# Editing a helical minibinder against ribosomal protein bL21

The target, bacterial large ribosomal subunit protein bL21: MKQAVIKIGGSQLLVEEGKLYTIDRIQGRKDEKIKIDQVLAFISADEVKIGKPVLKGISLEGVVVDQIQGEKKMIYKYRAKSRYRRKSGYRSLKTKIKINKIQEE

The starting design, an 86-residue minibinder: SEAEELMAQIEAALEEHRALIEQMDPETKRPGRKLRRQRLRAYEDLRALYRAGEDVVEQLRILLELGGVVKKELERMLAESRRRAQ

Here is the predicted structure of the unmutated complex.
């Protein structure tokens, strides 16, 4: 079981080898390799390393699985002088990624 | 302070891990103690940085989160230890 805490595209999350994660949108086509901004911690059977503030020598391999929209949210706006209510929809942009491998170099 | 609250939580988690490990058979205690020792060492390093005036809040949050993962693994190991004793 190998895990890491990473920063990617403005998100920080704990990831594990072989798992999927949904994060805030990053650039990439399906199957394109992801760019990891920083590695903050690494966990293996033998050790736990926490960066001060970042770790060097940890390799992660991952790919974009999909580019998706989040749940639709509704925003009501009232116009006090009219008999109708106006609403608008909003969706946040997300990227699904898969972490294929985490290893110490 | 937030750092001190996180440190107290990490210390409580480390003691909880110790208590789980003490319930295990001898062969299971060894790897359980290794897992705990790794976390304790990391905590001691961050505590030293905090006492030296460094800002370690984010690093303490990370260590606390990792403690939850270790707790689940120790609980699994304890269940296996108890099955073998039957």
């Amino acid at each position: 079981m190998k895990q890491a805490v990473i920063k990617i595209g403005g998100s920080q999350l704990l990831v594990e080898e072989g798992k999927l994660y949904t994060i805030d949108r990053i650039q990439g086509r399906k199957d394109e390799k992801i760019k990891i901004d920083q590695v903050l911690a690494f966990i293996s059977a033998d050790e736990v390393k926490i960066g001060k503030p970042v770790l060097k020598g940890i390799s992660l391999e991952g790919v974009v699985v999909d580019q998706i929209q989040g749940e639709k949210k509704m925003i009501y706006k009232y116009r006090a002088k009219s008999r109708y209510r106006r609403k608008s929809g909003y969706r946040s942009l997300k990227t699904k990624i898969k972490i294929n491998k985490i290893q110490e170099e | 302070s937030e750092a001190e609250e996180l440190m107290a939580q990490i210390e409580a988690a480390l003691e909880e891990h110790r208590a789980l490990i003490e319930q295990m058979d001898p062969e299971t205690k060894r790897p359980g103690r290794k897992l705990r020792r790794q976390r304790l060492r990391a905590y001691e390093d961050l505590r030293a940085l905090y006492r030296a005036g460094e800002d370690v809040v984010e690093q303490l949050r990370i260590l606390l989160e990792l403690g939850g993962v270790v707790k689940k693994e120790l609980e699994r190991m304890l269940a296996e230890s108890r099955r073998r004793a039957q």

The site on the target combined strands and loops. The strands supplied a mostly hydrophobic surface of V5, L14, L40, A41, I43, V48 and I50, along with the polar Q3 and Q12. The loops added M1, the stretch from S44 to the acidic D46 and E47, and the segment G51, K52 and P53.

All structures and outcomes here come from computation, with no affinity measured. Each round applied its edits to the best design so far and was judged against it.

## Round 1: L49V

L49, in the binder's second helix, became a shorter, beta-branched valine. The starting design could not be placed reliably on the target, so the leucine had no known partners.

The variant was predicted to bind more weakly and was dropped. Its placement was also uncertain, leaving no contacts to explain the decline.

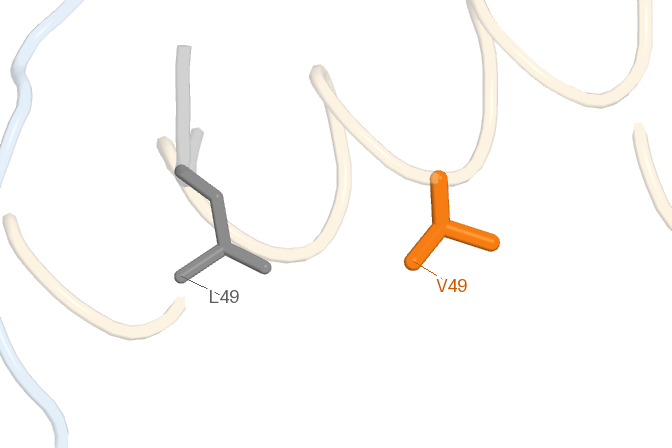
L49V, with the old binder laid onto the new pose, the old side chain gray and the new one orange; target residues, blue in close-ups, are too distant to appear here. Each close-up shows one of several predicted models, with close polar atoms joined by dashes; some don't hold up in repeat predictions, and the text doesn't count them.

## Round 2: Q38A

Binder Q38, also in helix 2 and also without assignable contacts, was cut back to alanine.

This design was predicted to bind far more tightly, and Q38A was carried forward. The binder now took a well-defined position, with A38 against target E47. Alanine favors helices and may have helped this stretch settle beside the acidic loop, though the contact alone did not explain so large a gain.

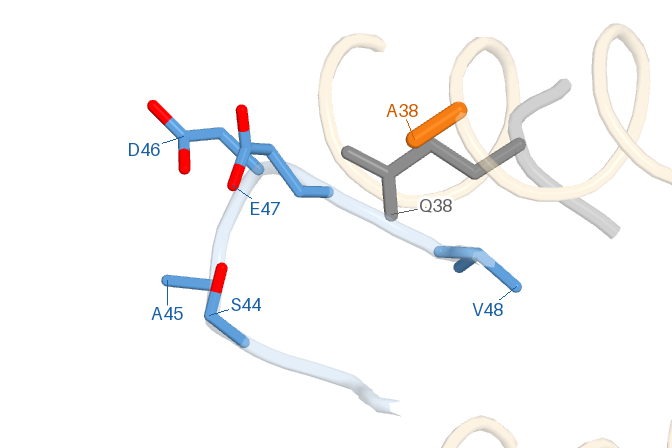
Q38A beside target residues S44 through V48.

## Round 3: A42V

Binder A42, a helical turn further on, rested against target V48. Valine added two methyl groups to it.

Predicted binding became far weaker, and alanine stayed. The complex lost its defined arrangement, which suggests that the helix lay too close to the target strand to accept a bulkier residue, even a hydrophobic one.

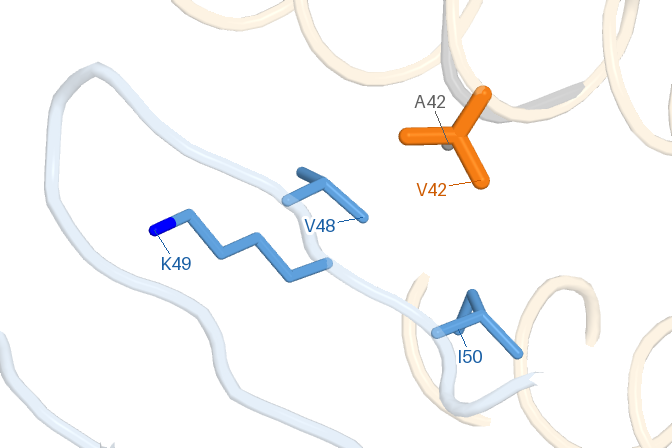
A42V laid onto the earlier design's pose, with target V48, K49 and I50.

## Round 4: K34R

In helix 2, binder K34 lay against target D46 and formed a salt bridge with it. The edit exchanged lysine for arginine.

The variant was predicted to bind about as tightly as before, so K34 was retained. R34 still leaned on D46, although without a modelled salt bridge. A long, positively charged side chain seemed to be enough beside this aspartate.

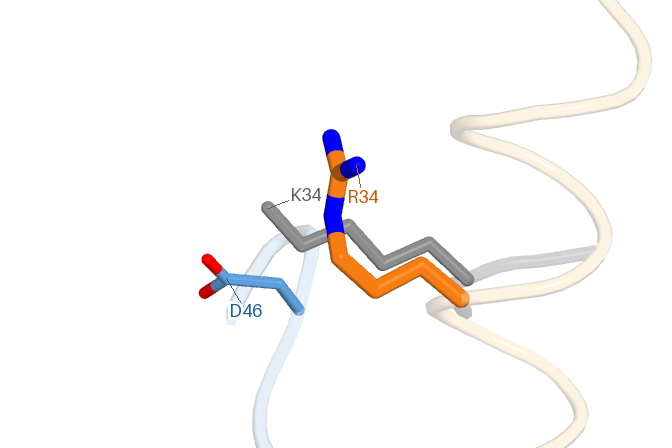
K34R next to target D46.

## Round 5: K34A

The same binder lysine, salt-bridged to target D46, was next replaced by alanine.

The result was predicted to bind far more weakly and was set aside. A34 only grazed D46, and other contacts vanished: binder L35 with target M1, binder A42 with target V48, and binder L66 with target I43. The lysine's reach and charge probably helped to hold the wider interface in register.

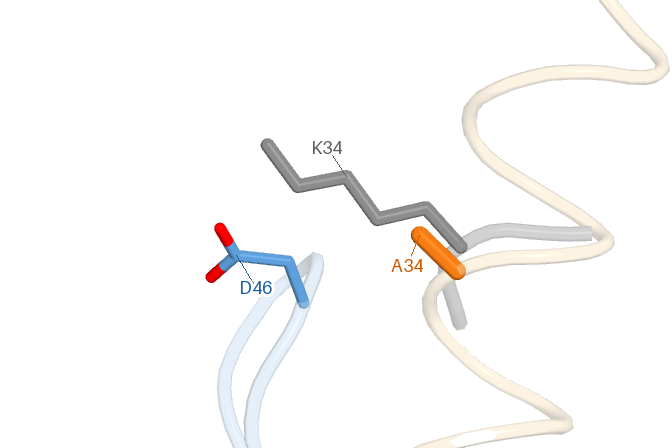
K34A next to target D46.

## Round 6: D45A+I62L

Binder D45, in helix 2, formed a salt bridge with target K52, while binder I62, in helix 3, touched target L40. They became alanine and leucine, respectively.

Together the edits made predicted binding far weaker, and neither was kept. No dependable binding mode remained. The missing charge pair, the reshaped hydrophobic side chain or both could have been responsible.

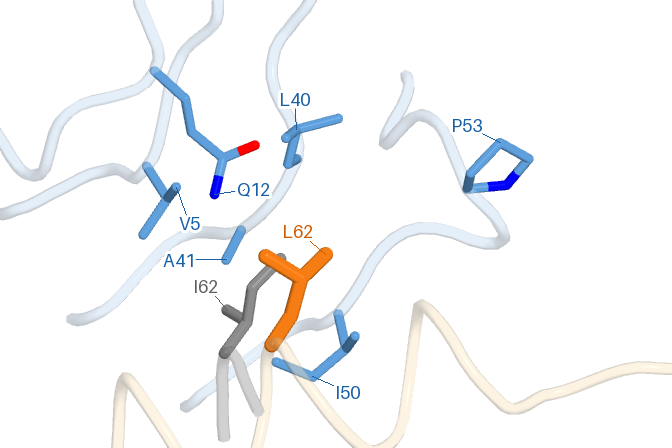
The I62L edit among target V5, Q12, L40, A41, I50 and P53.

## Round 7: L35M+A38Y

Binder L35, which contacted target M1 and A45, became methionine. Binder A38, against target E47, became tyrosine.

This pair was predicted to bind far more weakly and was discarded. The binder no longer had a clear position on the target. An aromatic ring may have been hard to fit beside the loop, but its effect could not be separated from the methionine's.

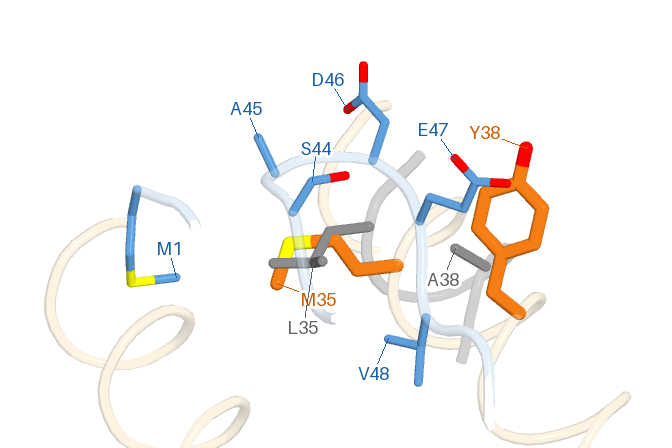
L35M+A38Y with target M1 and S44 through V48.

## Round 8: I62L

Binder I62, the neighbor of target L40, was now changed to leucine alone. This kept the side chain's volume and moved its branch point.

Binding was predicted to be far weaker, so isoleucine remained. The binder shifted, bringing L62 against target P53. Binder A42 gained target I50 and binder L66 gained target V5 and A41, but binder K34 lost its salt bridge to target D46 and binder L35 left target M1. Isoleucine's particular shape apparently helped to seat the binder. This edit could also have accounted for round 6, leaving the role of binder D45 unresolved.

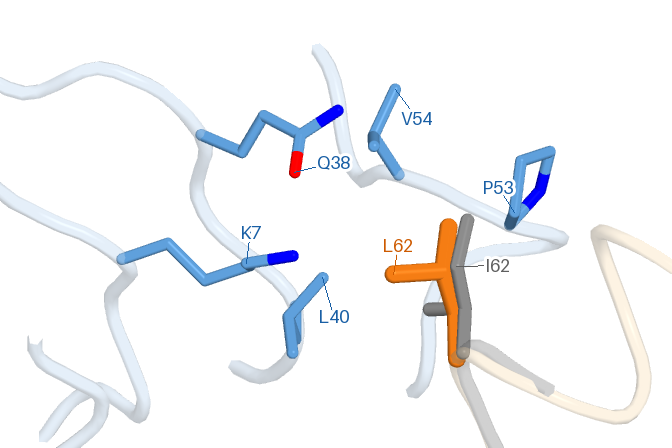
I62L, with the old binder laid onto the new pose, near target K7, Q38, L40, P53 and V54.

## Round 9: L49F

In the best design so far, binder L49 lay along target K52. Phenylalanine put an aromatic ring in its place.

The variant was predicted to bind far more weakly and went no further. It could not be positioned with confidence. Perhaps a broad, rigid ring adapted less readily than leucine to the space beside the lysine.

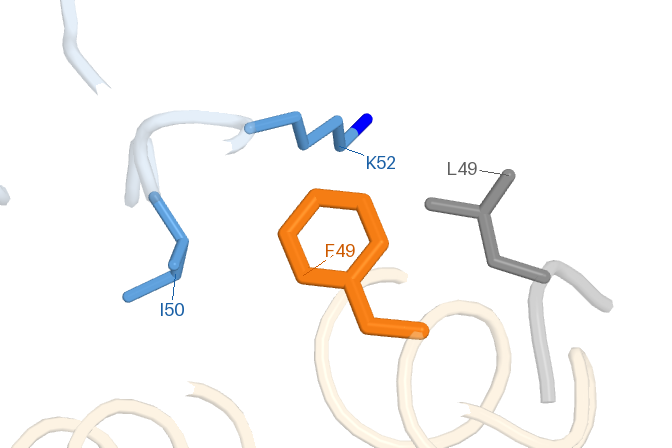
L49F laid onto the earlier design's pose, with target I50 and K52.

## Round 10: K34S+Q59L

Serine replaced binder K34, the salt-bridge partner of target D46. In helix 3, leucine replaced binder Q59, which sat against target I50.

Far weaker binding was predicted, and both edits were rejected. The model offered no reliable interface to inspect. Given the K34A result, shortening and neutralizing the lysine was a plausible cause, while the effect of Q59L remained unknown.

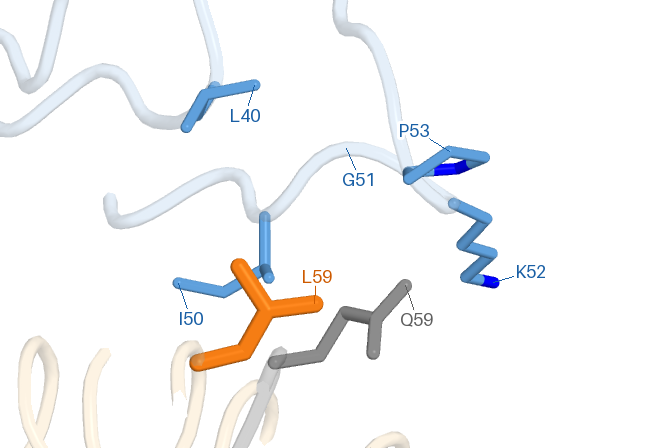
The Q59L edit with target L40 and I50 through P53.

## Round 11: L49R

Binder L49, still in contact with target K52, was changed to arginine.

The design was predicted to bind more tightly and became the best design so far, now carrying Q38A+L49R. R49 kept the contact with K52, even though this brought two positive charges close together. Its long, flexible chain may have followed the lysine's hydrocarbon stem while turning its charged tip toward water, a reach that valine and phenylalanine lack. The contacts themselves gave no clear reason for the gain.

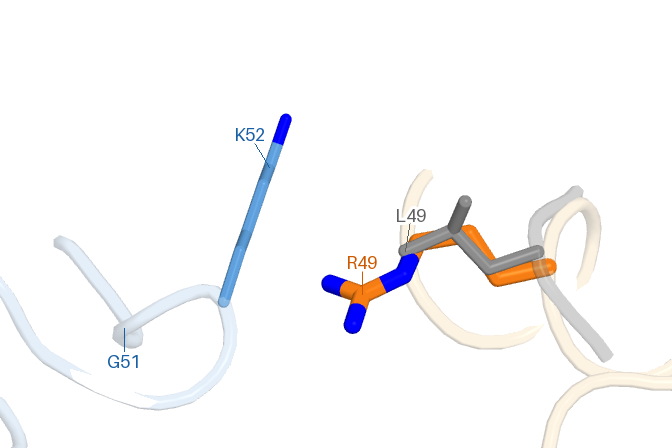
L49R beside target G51 and K52.

## Round 12: A42K+I62V

Binder A42, against target V48, became lysine. Binder I62, which at this stage touched target V5 and L40, became valine.

The combination was predicted to bind far more weakly and was not adopted. The binder moved, with its K42 meeting target V48 and I50 and its V62 meeting target I50 and P53. Binder L35 traded target M1 and A45 for I43, and binder A38 left target E47. Both positions had already proved sensitive to shape, so either edit might have displaced the helices.

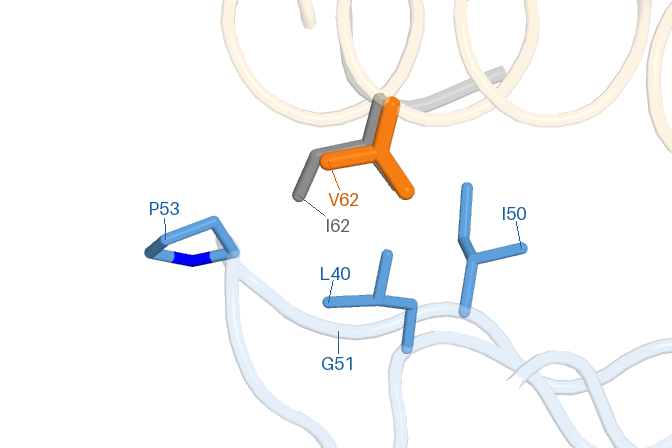
The I62V edit, with the old binder laid onto the new pose, near target L40, I50, G51 and P53.

## Round 13: K29R+R39Y

Both edits fell in helix 2. Binder K29, with no consistent target contact, became arginine, and binder R39, which just brushed target V48, became tyrosine.

Tighter binding was predicted, and both edits joined the best design so far. R29 still had no regular partner, and Y39 only skimmed V48. The contacts therefore did not explain the improvement, and neither edit could be credited alone.

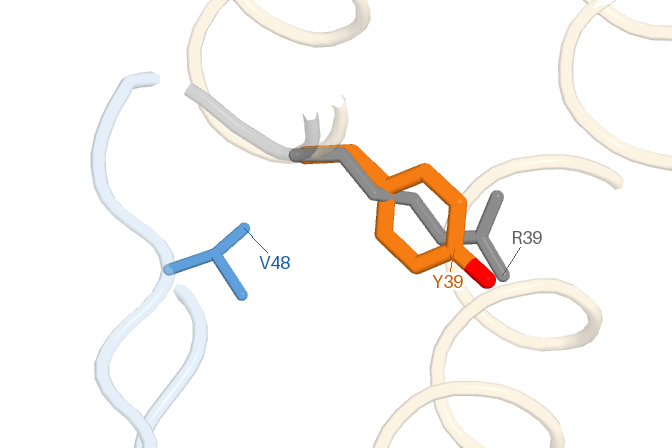
The R39Y edit near target V48.

## Round 14: E65V

Binder E65, in helix 3, rested on target L14. Valine made the position shorter and nonpolar.

Predicted binding was essentially unchanged, and E65 stayed. V65 hardly reached L14, but binder V69 picked up a contact with that leucine. One contact may simply have compensated for the other.

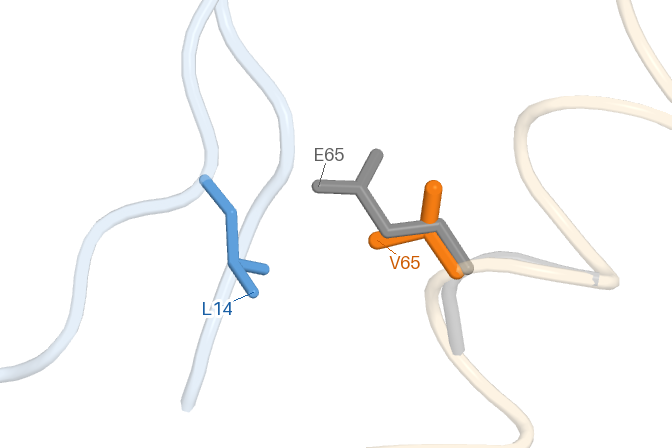
E65V beside target L14.

## Round 15: A38E

Binder A38, lying against target E47, was replaced by glutamate.

The variant was predicted to bind about equally well, so alanine was kept. E38 touched target E47 and V48, while binder L35 lost target M1 and A45, possibly an even trade. Glutamate is about as large as the original glutamine, so small size was not a strict requirement here, at least with the intervening edits in place.

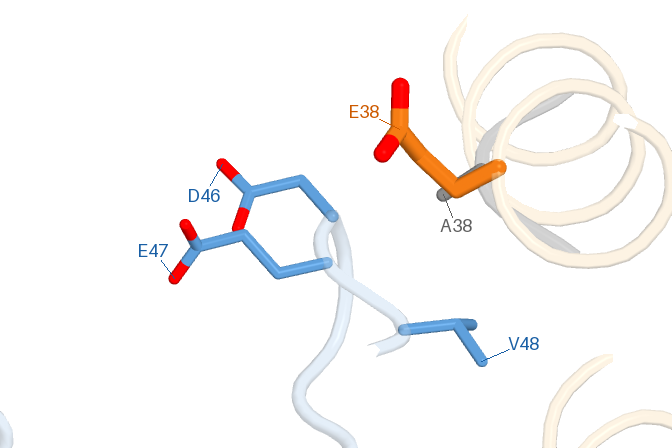
A38E with target D46, E47 and V48.

## Round 16: A38D

The same binder alanine beside target E47 was changed to aspartate, the shorter acidic residue.

Again predicted binding held roughly steady, and A38 remained. D38 contacted E47 and hydrogen-bonded to the backbone of target V48, as did binder R41. Binder Y39 settled onto V48 as binder A42 left it, and binder L35 exchanged target M1 for D46. The new hydrogen bonds seemed to be offset by the lost packing.

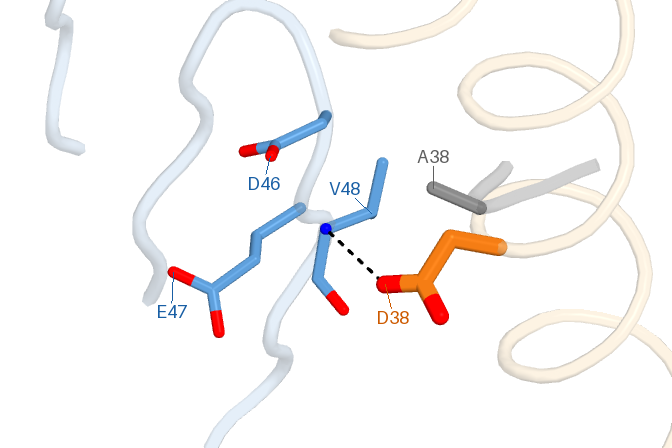
A38D with target D46, E47 and V48.

## Round 17: A12E+A38E

Glutamate replaced both binder A12, a helix 1 residue with no stable target contact, and binder A38, the neighbor of target E47.

No appreciable change in binding was predicted, and neither edit was retained. E12 found no lasting partner. E38 again met target E47 and V48, while binder L35 lost target M1 and binder A42 lost target V48. The similar outcome for A38E alone suggested that A12E mattered little.

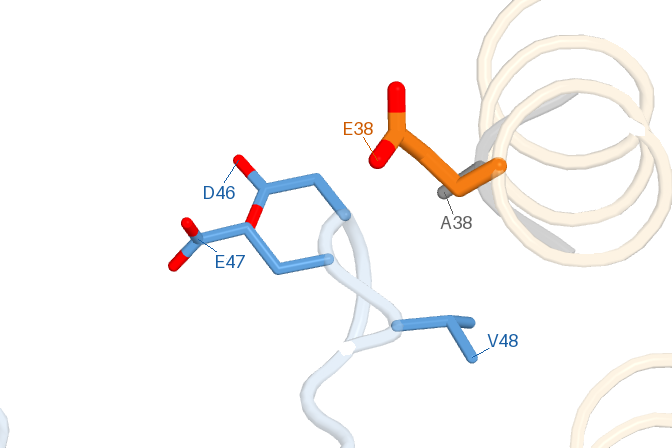
The A38E edit with target D46, E47 and V48.

## The best design: K29R+Q38A+R39Y+L49R

The design from round 13 ranked highest and was predicted to bind far more tightly than the start, with a confidently modelled interface.

Its sequence: SEAEELMAQIEAALEEHRALIEQMDPETRRPGRKLRRAYLRAYEDLRARYRAGEDVVEQLRILLELGGVVKKELERMLAESRRRAQ

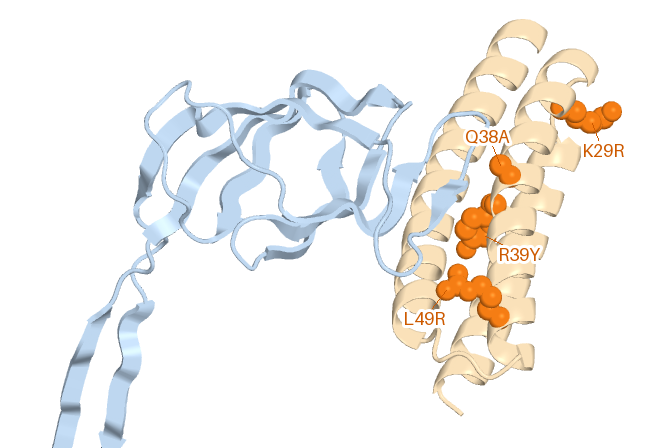
The whole final complex, with the target pale blue, the binder pale orange and the side chains that differ from the start as orange spheres.

## What this target wants from a binder

Two binder helices carried the modelled interface. From helix 2, K34, L35 and A38 covered target M1 and the A45 to E47 loop, A42 met target V48, and R49 met target K52. From helix 3, Q59 and L63 rested on target I50, I62 on target L40, E65 on target L14, V69 on target Q3 and I43, and E73 on target M1.

The predictions favored a long, positive side chain at binder position 34, a small alanine at 42, isoleucine at 62 and a flexible arginine at 49. At 38 they strongly preferred alanine to the starting glutamine, and later tolerated glutamate and aspartate. Position 65 accepted either glutamate or valine, while R29 and Y39 were supported only as a pair.

The predictions argued against trimming binder position 34 to alanine, enlarging 42 to valine, placing valine or phenylalanine at 49, and even swapping isoleucine for leucine at 62. Tyrosine at 38, lysine at 42 and valine at 62 fared poorly too, but only appeared alongside other edits. Overall, the favored designs kept helix 2 seated against the target's acidic loop, and new hydrophobic contacts elsewhere did not make up for sliding out of that position.